The target was a GST C-terminal domain-containing protein from Pseudoalteromonas.

Target sequence: MVINMMQKRAESMVLDAVASYFHHATDGLGPALETYQNVACGEKQGEKARQGFVYFNTVLANSAYVAGENFSVADITLYAGLVFAGFAKIAIPRSYHI

Starting minibinder sequence: GGYYPYKYYKYLNKNSPKFKELDRAVDRLAEGDSSALEEAKRLIREVFKERGGPELAGAIHVLFRRRPRLSLEPAYELLEVLQEIYEENN

Predicted structure:
């Protein structure tokens, strides 16, 4: 139950938010593939992603893994989101352990 | 949840023979064939070379989410390939 909850949080707050920012508020996949962009929506999703980075950095400051003491699929989902964030060039707070 | 990653998976599965090969290699990993891990790592790099985008992180995530029996360590290692590519280019 905790694993599923935290995986869904990582998916919503980081992975999908970063993707939305990338497609709507950056050059994305380029003009041939980005046929509709809503910059205001993308910037809001980017802010959501940055709040997600802070949230999960706080979680990991108080827990070995995203959902507790054991490595789980929630950690995999968060890592996928962070890898995507690197490609999308979203600044991650340096003072946090992400 | 996960709407963009699923769109990436569908697009790549339709349009990339190399991604289809990766999908099948992940099936072999889920069935316990550990030798498929190095093949999967090579295929990630080949797909990135053809496509070159962040959508692979989302699509690779979908490969694991569709296979709940796949060990987590291979999943982490495959995502590390993308992180390595990022570091090589930055």
């Amino acid at each position: 139950m905790v694993i599923n909850m935290m995986q869904k949080r990582a998916e919503s707050m980081v992975l999908d938010a970063v993707a939305s920012y990338f497609h709507h508020a950056t050059d994305g996949l380029g003009p041939a593939l980005e046929t509709y962009q809503n910059v205001a929506c993308g910037e809001k999703q980017g802010e959501k992603a940055r709040q997600g980075f802070v949230y999960f950095n706080t979680v990991l400051a108080n827990s070995a893994y995203v959902a507790g003491e054991n490595f789980s699929v929630a950690d995999i989902t968060l890592y996928a989101g962070l890898v995507f964030a690197g490609f999308a060039k979203i600044a991650i707070p340096r003072s946090y352990h992400i | 949840g996960g709407y963009y990653p699923y769109k990436y998976y569908k697009y790549l599965n339709k349009n990339s023979p190399k991604f289809k090969e990766l999908d099948r290699a992940v099936d072999r990993l889920a069935e316990g064939d550990s030798s498929a891990l190095e093949e999967a790592k090579r295929l990630i790099r080949e797909v990135f070379k053809e496509r070159g985008g962040p959508e692979l992180a989302g699509a690779i995530h979908v490969l694991f989410r569709r296979r709940p029996r796949l060990s987590l360590e291979p999943a982490y290692e495959l995502l590390e390939v993308l992180q390595e590519i990022y570091e090589e280019n930055n």

All structures and binding effects described here were predicted by computation, not measured.

Y8R with E80L rendered the binder far less potent in the prediction. Binder Tyr8 had hydrogen-bonded to target His23 and rested against His23 and Phe84, whereas arginine reached only Leu29. Binder Leu80 also made less contact with target Tyr79 than glutamate had. Losing the aromatic ring may have mattered, but neither replacement was tested alone.

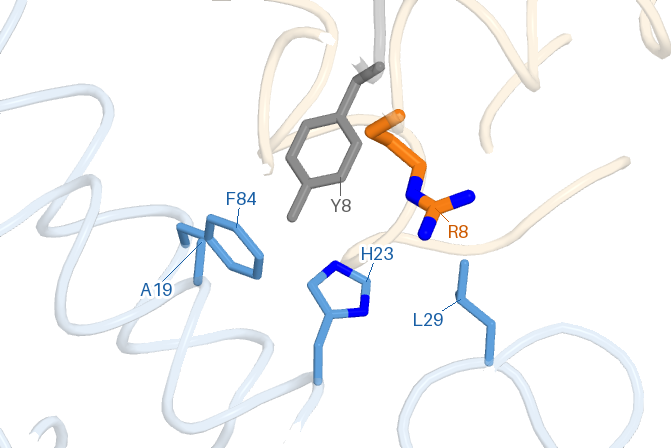
Y8R is shown with target Ala19, His23, Leu29 and Phe84, with the old side chain gray, the new one orange and target residues blue. Here and below, any dashes link polar atoms that lie close in one sampled model; only those that persist from model to model count as bonds in the text.

L82K seemed to hurt predicted binding severely. Binder Leu82 had only grazed target Val83 and Phe87, yet the mutant could not be placed reliably on the target. A charge may have been unwelcome beside these nonpolar residues.

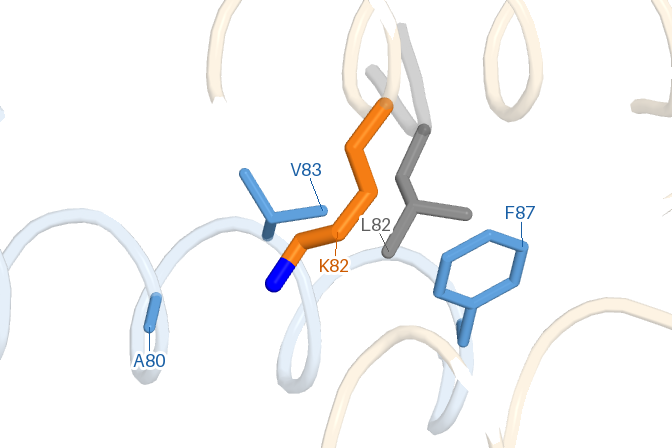
L82K is shown with target Ala80, Val83 and Phe87.

Carrying L72K, the binder was expected to bind much less readily. Binder Leu72 had lain against target Phe71, Ser72 and Val73, and lysine kept only Phe71. A flexible, charged side chain probably suited this largely nonpolar patch poorly.

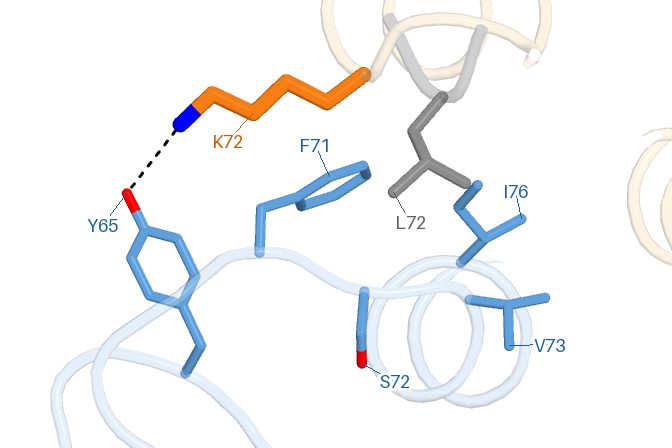
L72K is shown with target Phe71, Ser72, Val73 and Ile76.

When Y4Q and F48L were made together, computed binding fell sharply, and no dependable complex emerged. Binder Tyr4 had covered target Ala19, Ser20 and His23 and hydrogen-bonded to His24, while binder Phe48 had met target Phe87. Removing either ring could have been responsible.

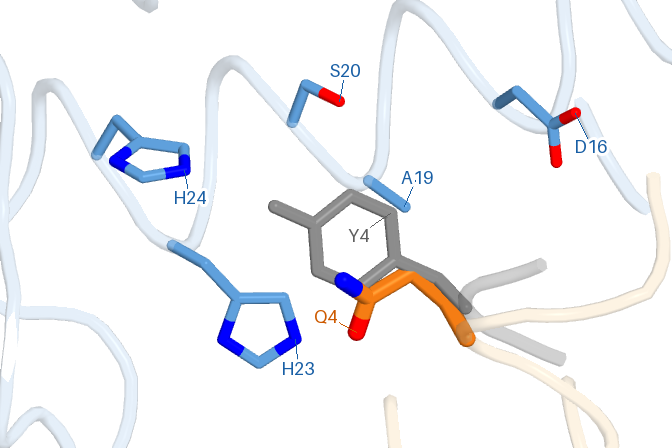
Y4Q is shown with target Asp16, Ala19, Ser20, His23 and His24.

The pair R65N and Y76I tended to worsen modelled binding. Binder Asn65 preserved the arginine's hydrogen bond to target Gln7 but not its packing. Binder Tyr76 had spanned target Phe71, Ile76 and Tyr79, of which isoleucine retained only Phe71. Both smaller side chains thus covered less of the target.

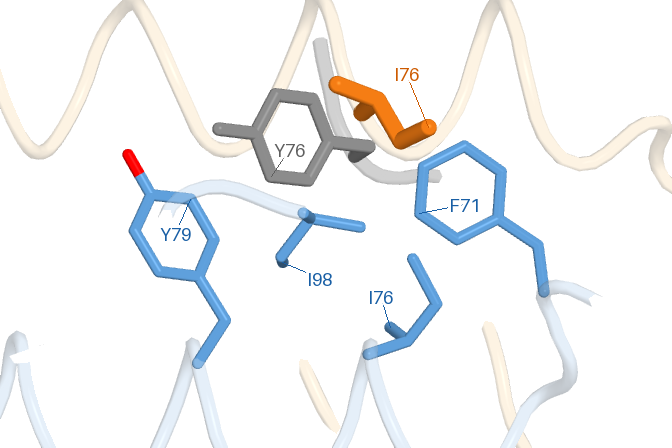
Y76I is shown with target Phe71, Ile76 and Tyr79.

L82Y made the binder a far less potent partner by prediction. Tyrosine pressed against target Val83 and Phe87 more fully than leucine had, so the contacts did not explain the decline.

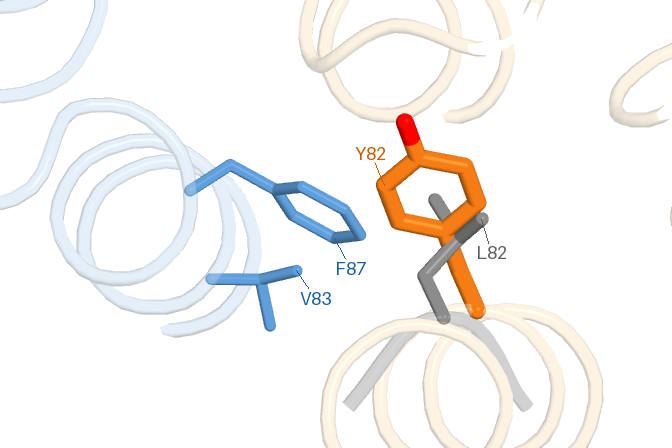
L82Y is shown with target Val83 and Phe87.

G2R combined with Y8T appeared highly damaging to predicted binding, leaving the binder's position uncertain. Binder Gly2, in a loop, had only brushed target Glu11 and Asp16. Threonine was probably too short to take over the contacts of binder Tyr8 with target His23 and Phe84, although the flexibility of glycine was lost too.

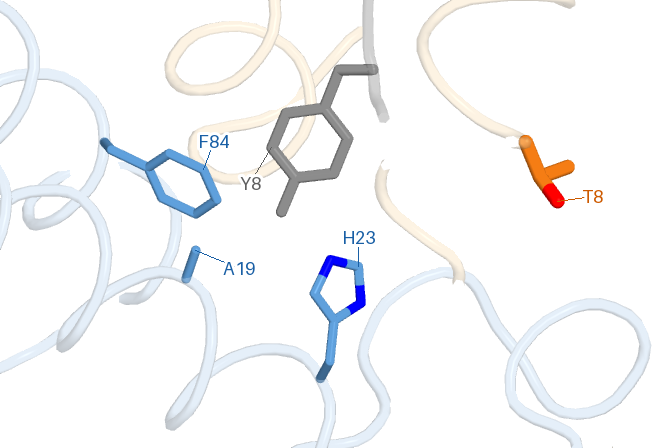
Y8T is shown with target Ala19, His23 and Phe84, the mutant being overlaid on the parent's pose.

With L79R, the modelled binder engaged the target less readily. Binder Leu79 had sat against target Tyr79 and Ala80, and arginine kept only Tyr79. Despite gains elsewhere, binder Leu72, Ala75 and Tyr76 each lost a contact, suggesting that the long, charged side chain displaced their helix.

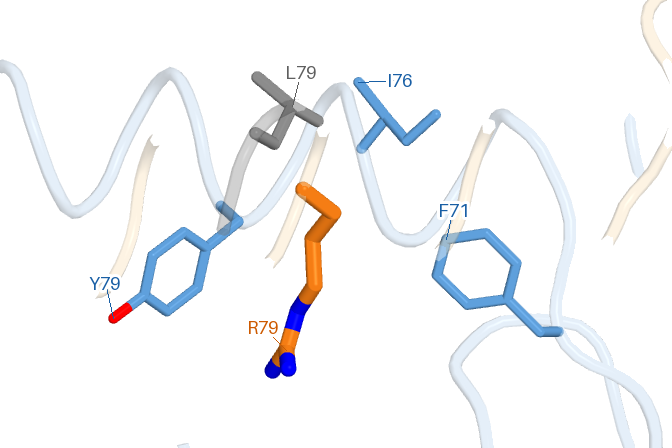
L79R is shown with target Phe71, Ile76 and Tyr79, the parent binder being overlaid on the mutant's pose.

On introducing A75D, predicted binding dropped steeply, and no trustworthy arrangement was found. The methyl group of binder Ala75 had rested on target Ile76, where a carboxylate would probably have shed water without finding a polar partner.

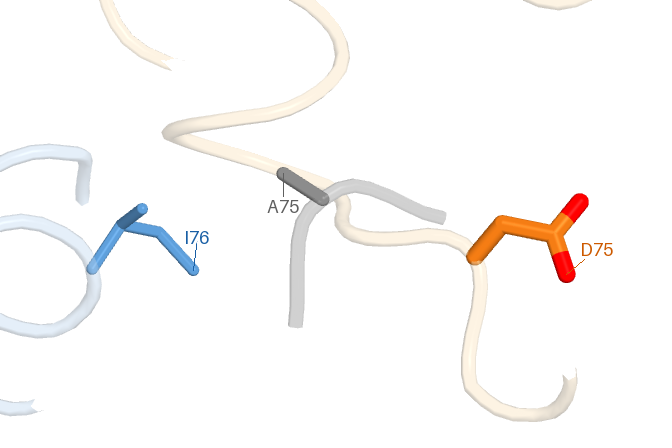
A75D is shown with target Ile76, the mutant being overlaid on the parent's pose.

A75L together with Q83S tended to weaken computed binding. Binder Leu75 still met target Ile76, and binder Ser83, like the glutamine, only skimmed target Tyr79 and Val83. These similar contacts offered no clear explanation.

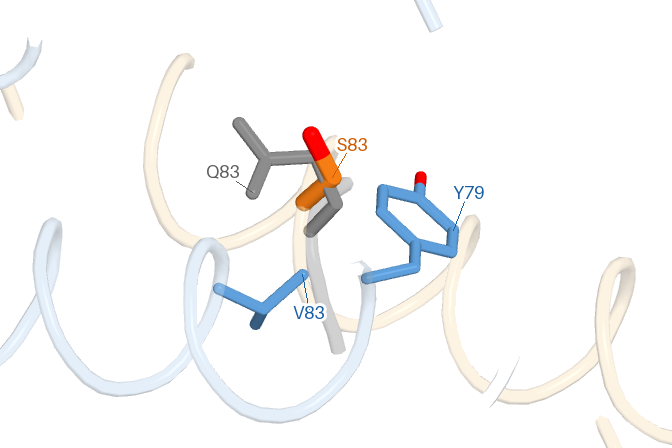
Q83S is shown with target Tyr79 and Val83.

L82R left the binder with much lower predicted potency. The leucine's light contact with target Val83 and Phe87 gave way to an unreliable complex, as with lysine. Since uncharged tyrosine had also fared badly, the size and shape of leucine may have mattered, perhaps for the binder's own packing.

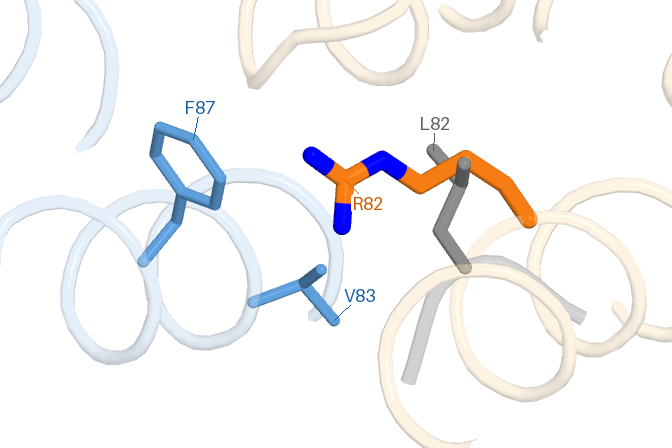
L82R is shown with target Val83 and Phe87.

A57I with L82V seemed to impair binding in the model. Binder Ala57 had touched only target Phe84, while isoleucine added Ala80, Val83 and Phe87. Binder Val82 remained marginal to the interface, and binder Ala75 lost target Ile76. The broader contact at position 57 brought no net benefit in this pair.

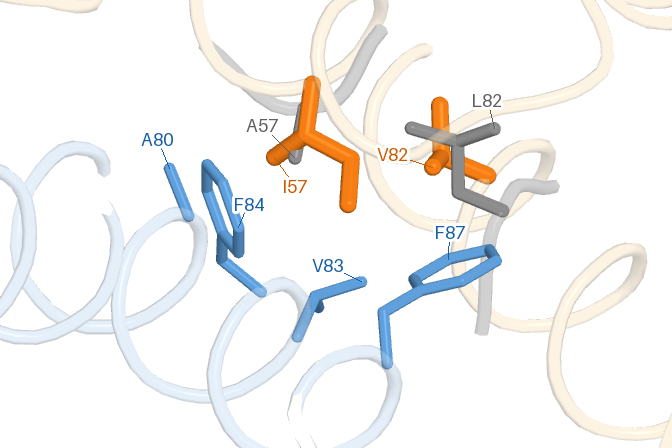
A57I and L82V are shown with target Ala80, Val83, Phe84 and Phe87.

Bearing Y4K and P54Y, the binder was predicted to bind far less readily, with no credible placement on the target. Binder Pro54 had nestled among target Phe22, Phe84 and Phe87, where tyrosine may have been too bulky. The mutant also lacked the ring of binder Tyr4 beside target His23 and His24, so the cause remained ambiguous.

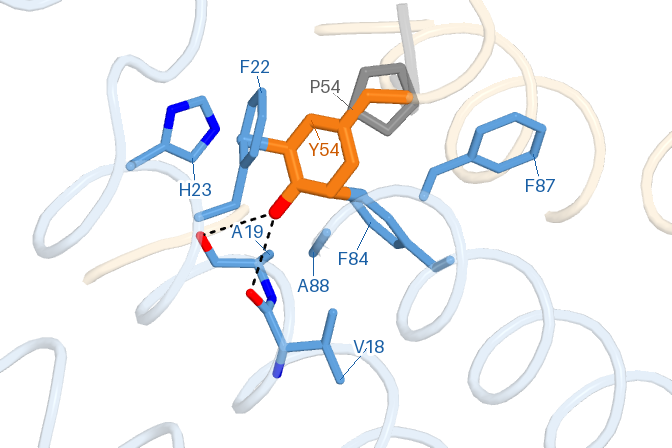
P54Y is shown with target Phe22, Phe84 and Phe87.

When Y86H was made, predicted binding went up. Histidine lay against target Gly86 and Phe87 just as tyrosine had. Elsewhere, binder Tyr3 gained a backbone hydrogen bond to target Asp16, and binder Leu72 reached target Ile76. The smaller ring may have let the binder settle more closely. This mutant became the parent sequence.

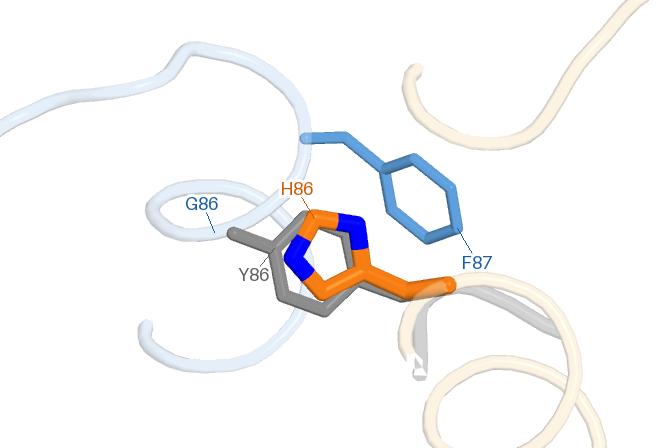
Y86H is shown with target Gly86 and Phe87.

H61Y, made in that parent, greatly worsened modelled binding. Binder His61 had contacted target Leu15 and Thr77 and hydrogen-bonded to Thr77. Tyrosine kept the packing but bonded to Gln7 instead, while binder Gly2, Tyr3 and Tyr4 lost backbone hydrogen bonds to target Glu11 or Asp16. The longer side chain may have pushed the binder's N-terminal segment away.

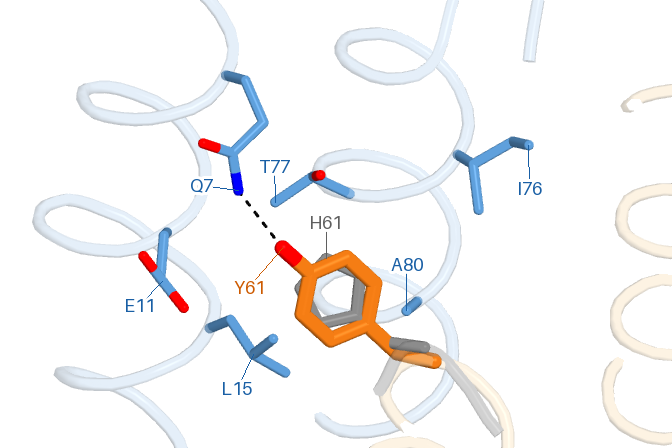
H61Y is shown with target Gln7, Leu15 and Thr77.

E80V with L82D rendered the binder markedly less potent as computed. The parent's Glu80 and Leu82 had leaned on target Tyr79 and Val83, respectively, and both contacts became faint. Binder Phe48 and Ala57 also lost target Phe87 and Phe84. Aspartate beside this nonpolar surface was a plausible cause, though not an isolated one.

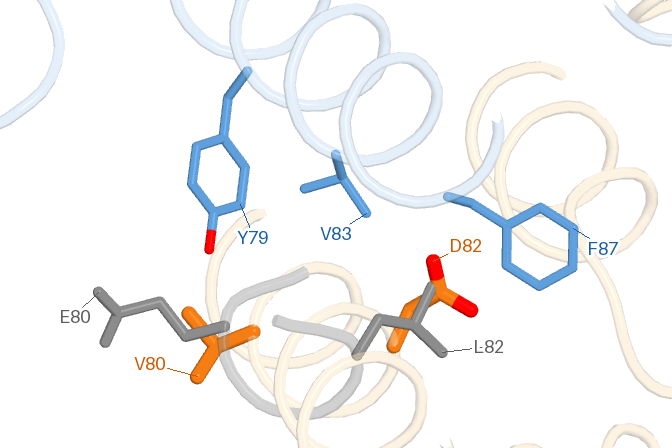
L82D and E80V are shown with target Tyr79, Val83 and Phe87.

A57T with L72P seemed to help predicted binding. Binder Thr57 added target Ala80 to the alanine's contacts with Val83 and Phe84. Binder Pro72 released target Val73 but, unlike the earlier lysine, held Ser72 and Ile76 as well as Phe71. Binder Phe64 and Glu73 gained target Ile76 and Phe71, respectively. Binder Arg65 traded a salt bridge with target Glu11 for a hydrogen bond to Gln7, and the backbone bonds to target Asp16 disappeared. Compact side chains may have improved the fit, but neither could be credited alone. Both were carried into the parent sequence.

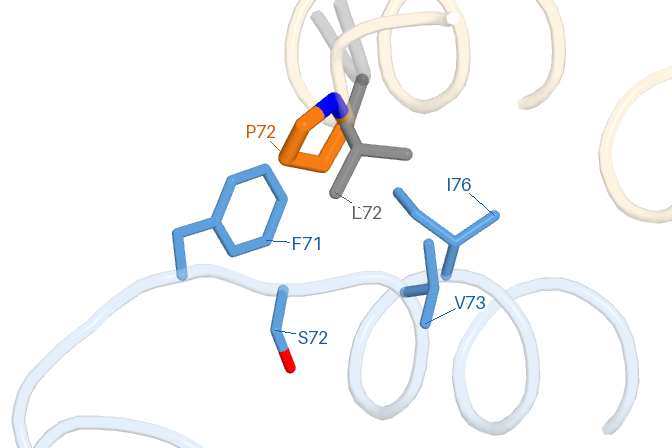
L72P is shown with target Phe71, Ser72, Val73 and Ile76.

After F64A and L79A, the binder was expected to bind much less readily, and its docking became uncertain. Binder Phe64 had covered target Ile76, and binder Leu79 had covered target Tyr79 and Ala80. Two alanines probably left too little hydrophobic bulk against this target helix.

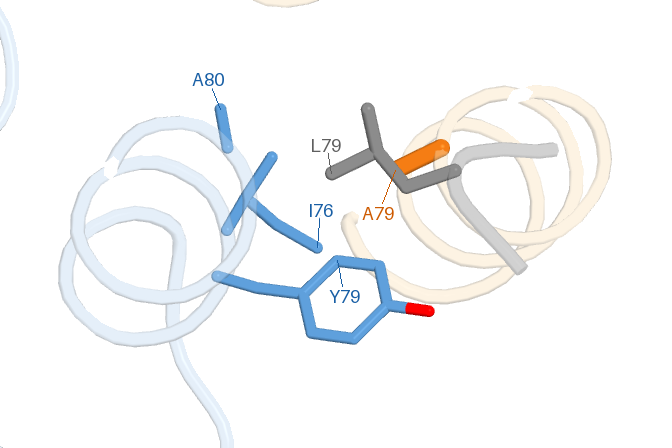
L79A is shown with target Ile76, Tyr79 and Ala80.

The best design carried A57T, L72P and Y86H. It was predicted to bind far better than the starting design, with a confidently modelled interface.

Final sequence: GGYYPYKYYKYLNKNSPKFKELDRAVDRLAEGDSSALEEAKRLIREVFKERGGPELTGAIHVLFRRRPRLSPEPAYELLEVLQEIHEENN

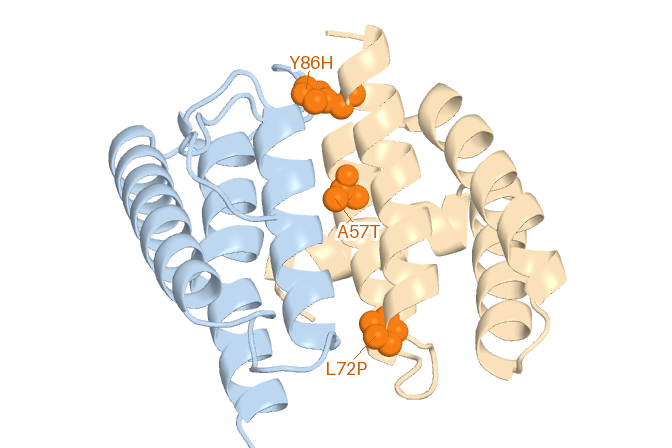
The whole final complex is shown with the target pale blue, the binder pale orange and the side chains that differ from the start as orange spheres.

Overall, the predictions favored close, mostly nonpolar coverage of the target from Phe71 to Phe87. On the binder, this meant compact Pro54 and Thr57 near target Phe84, Pro72 and Ala75 near target Ile76, and a hydrophobic residue such as Leu79 against target Tyr79 and Ala80. Aromatic Phe48, Phe64 and Tyr76 completed this surface, and histidine was preferred to tyrosine at binder position 86. Polar contacts came from binder Tyr4 and Tyr8 at target His24 and His23, binder His61 at target Thr77, and binder Arg65 at target Gln7. Support for several of these positions came only from paired replacements.

The predictions disfavored charged side chains at binder positions 72, 75 and 79, tyrosine at 61, and every mutant that replaced Tyr4, Tyr8 or Leu82. They favored side chains that matched the available space, and extra contact alone did not ensure better predicted binding.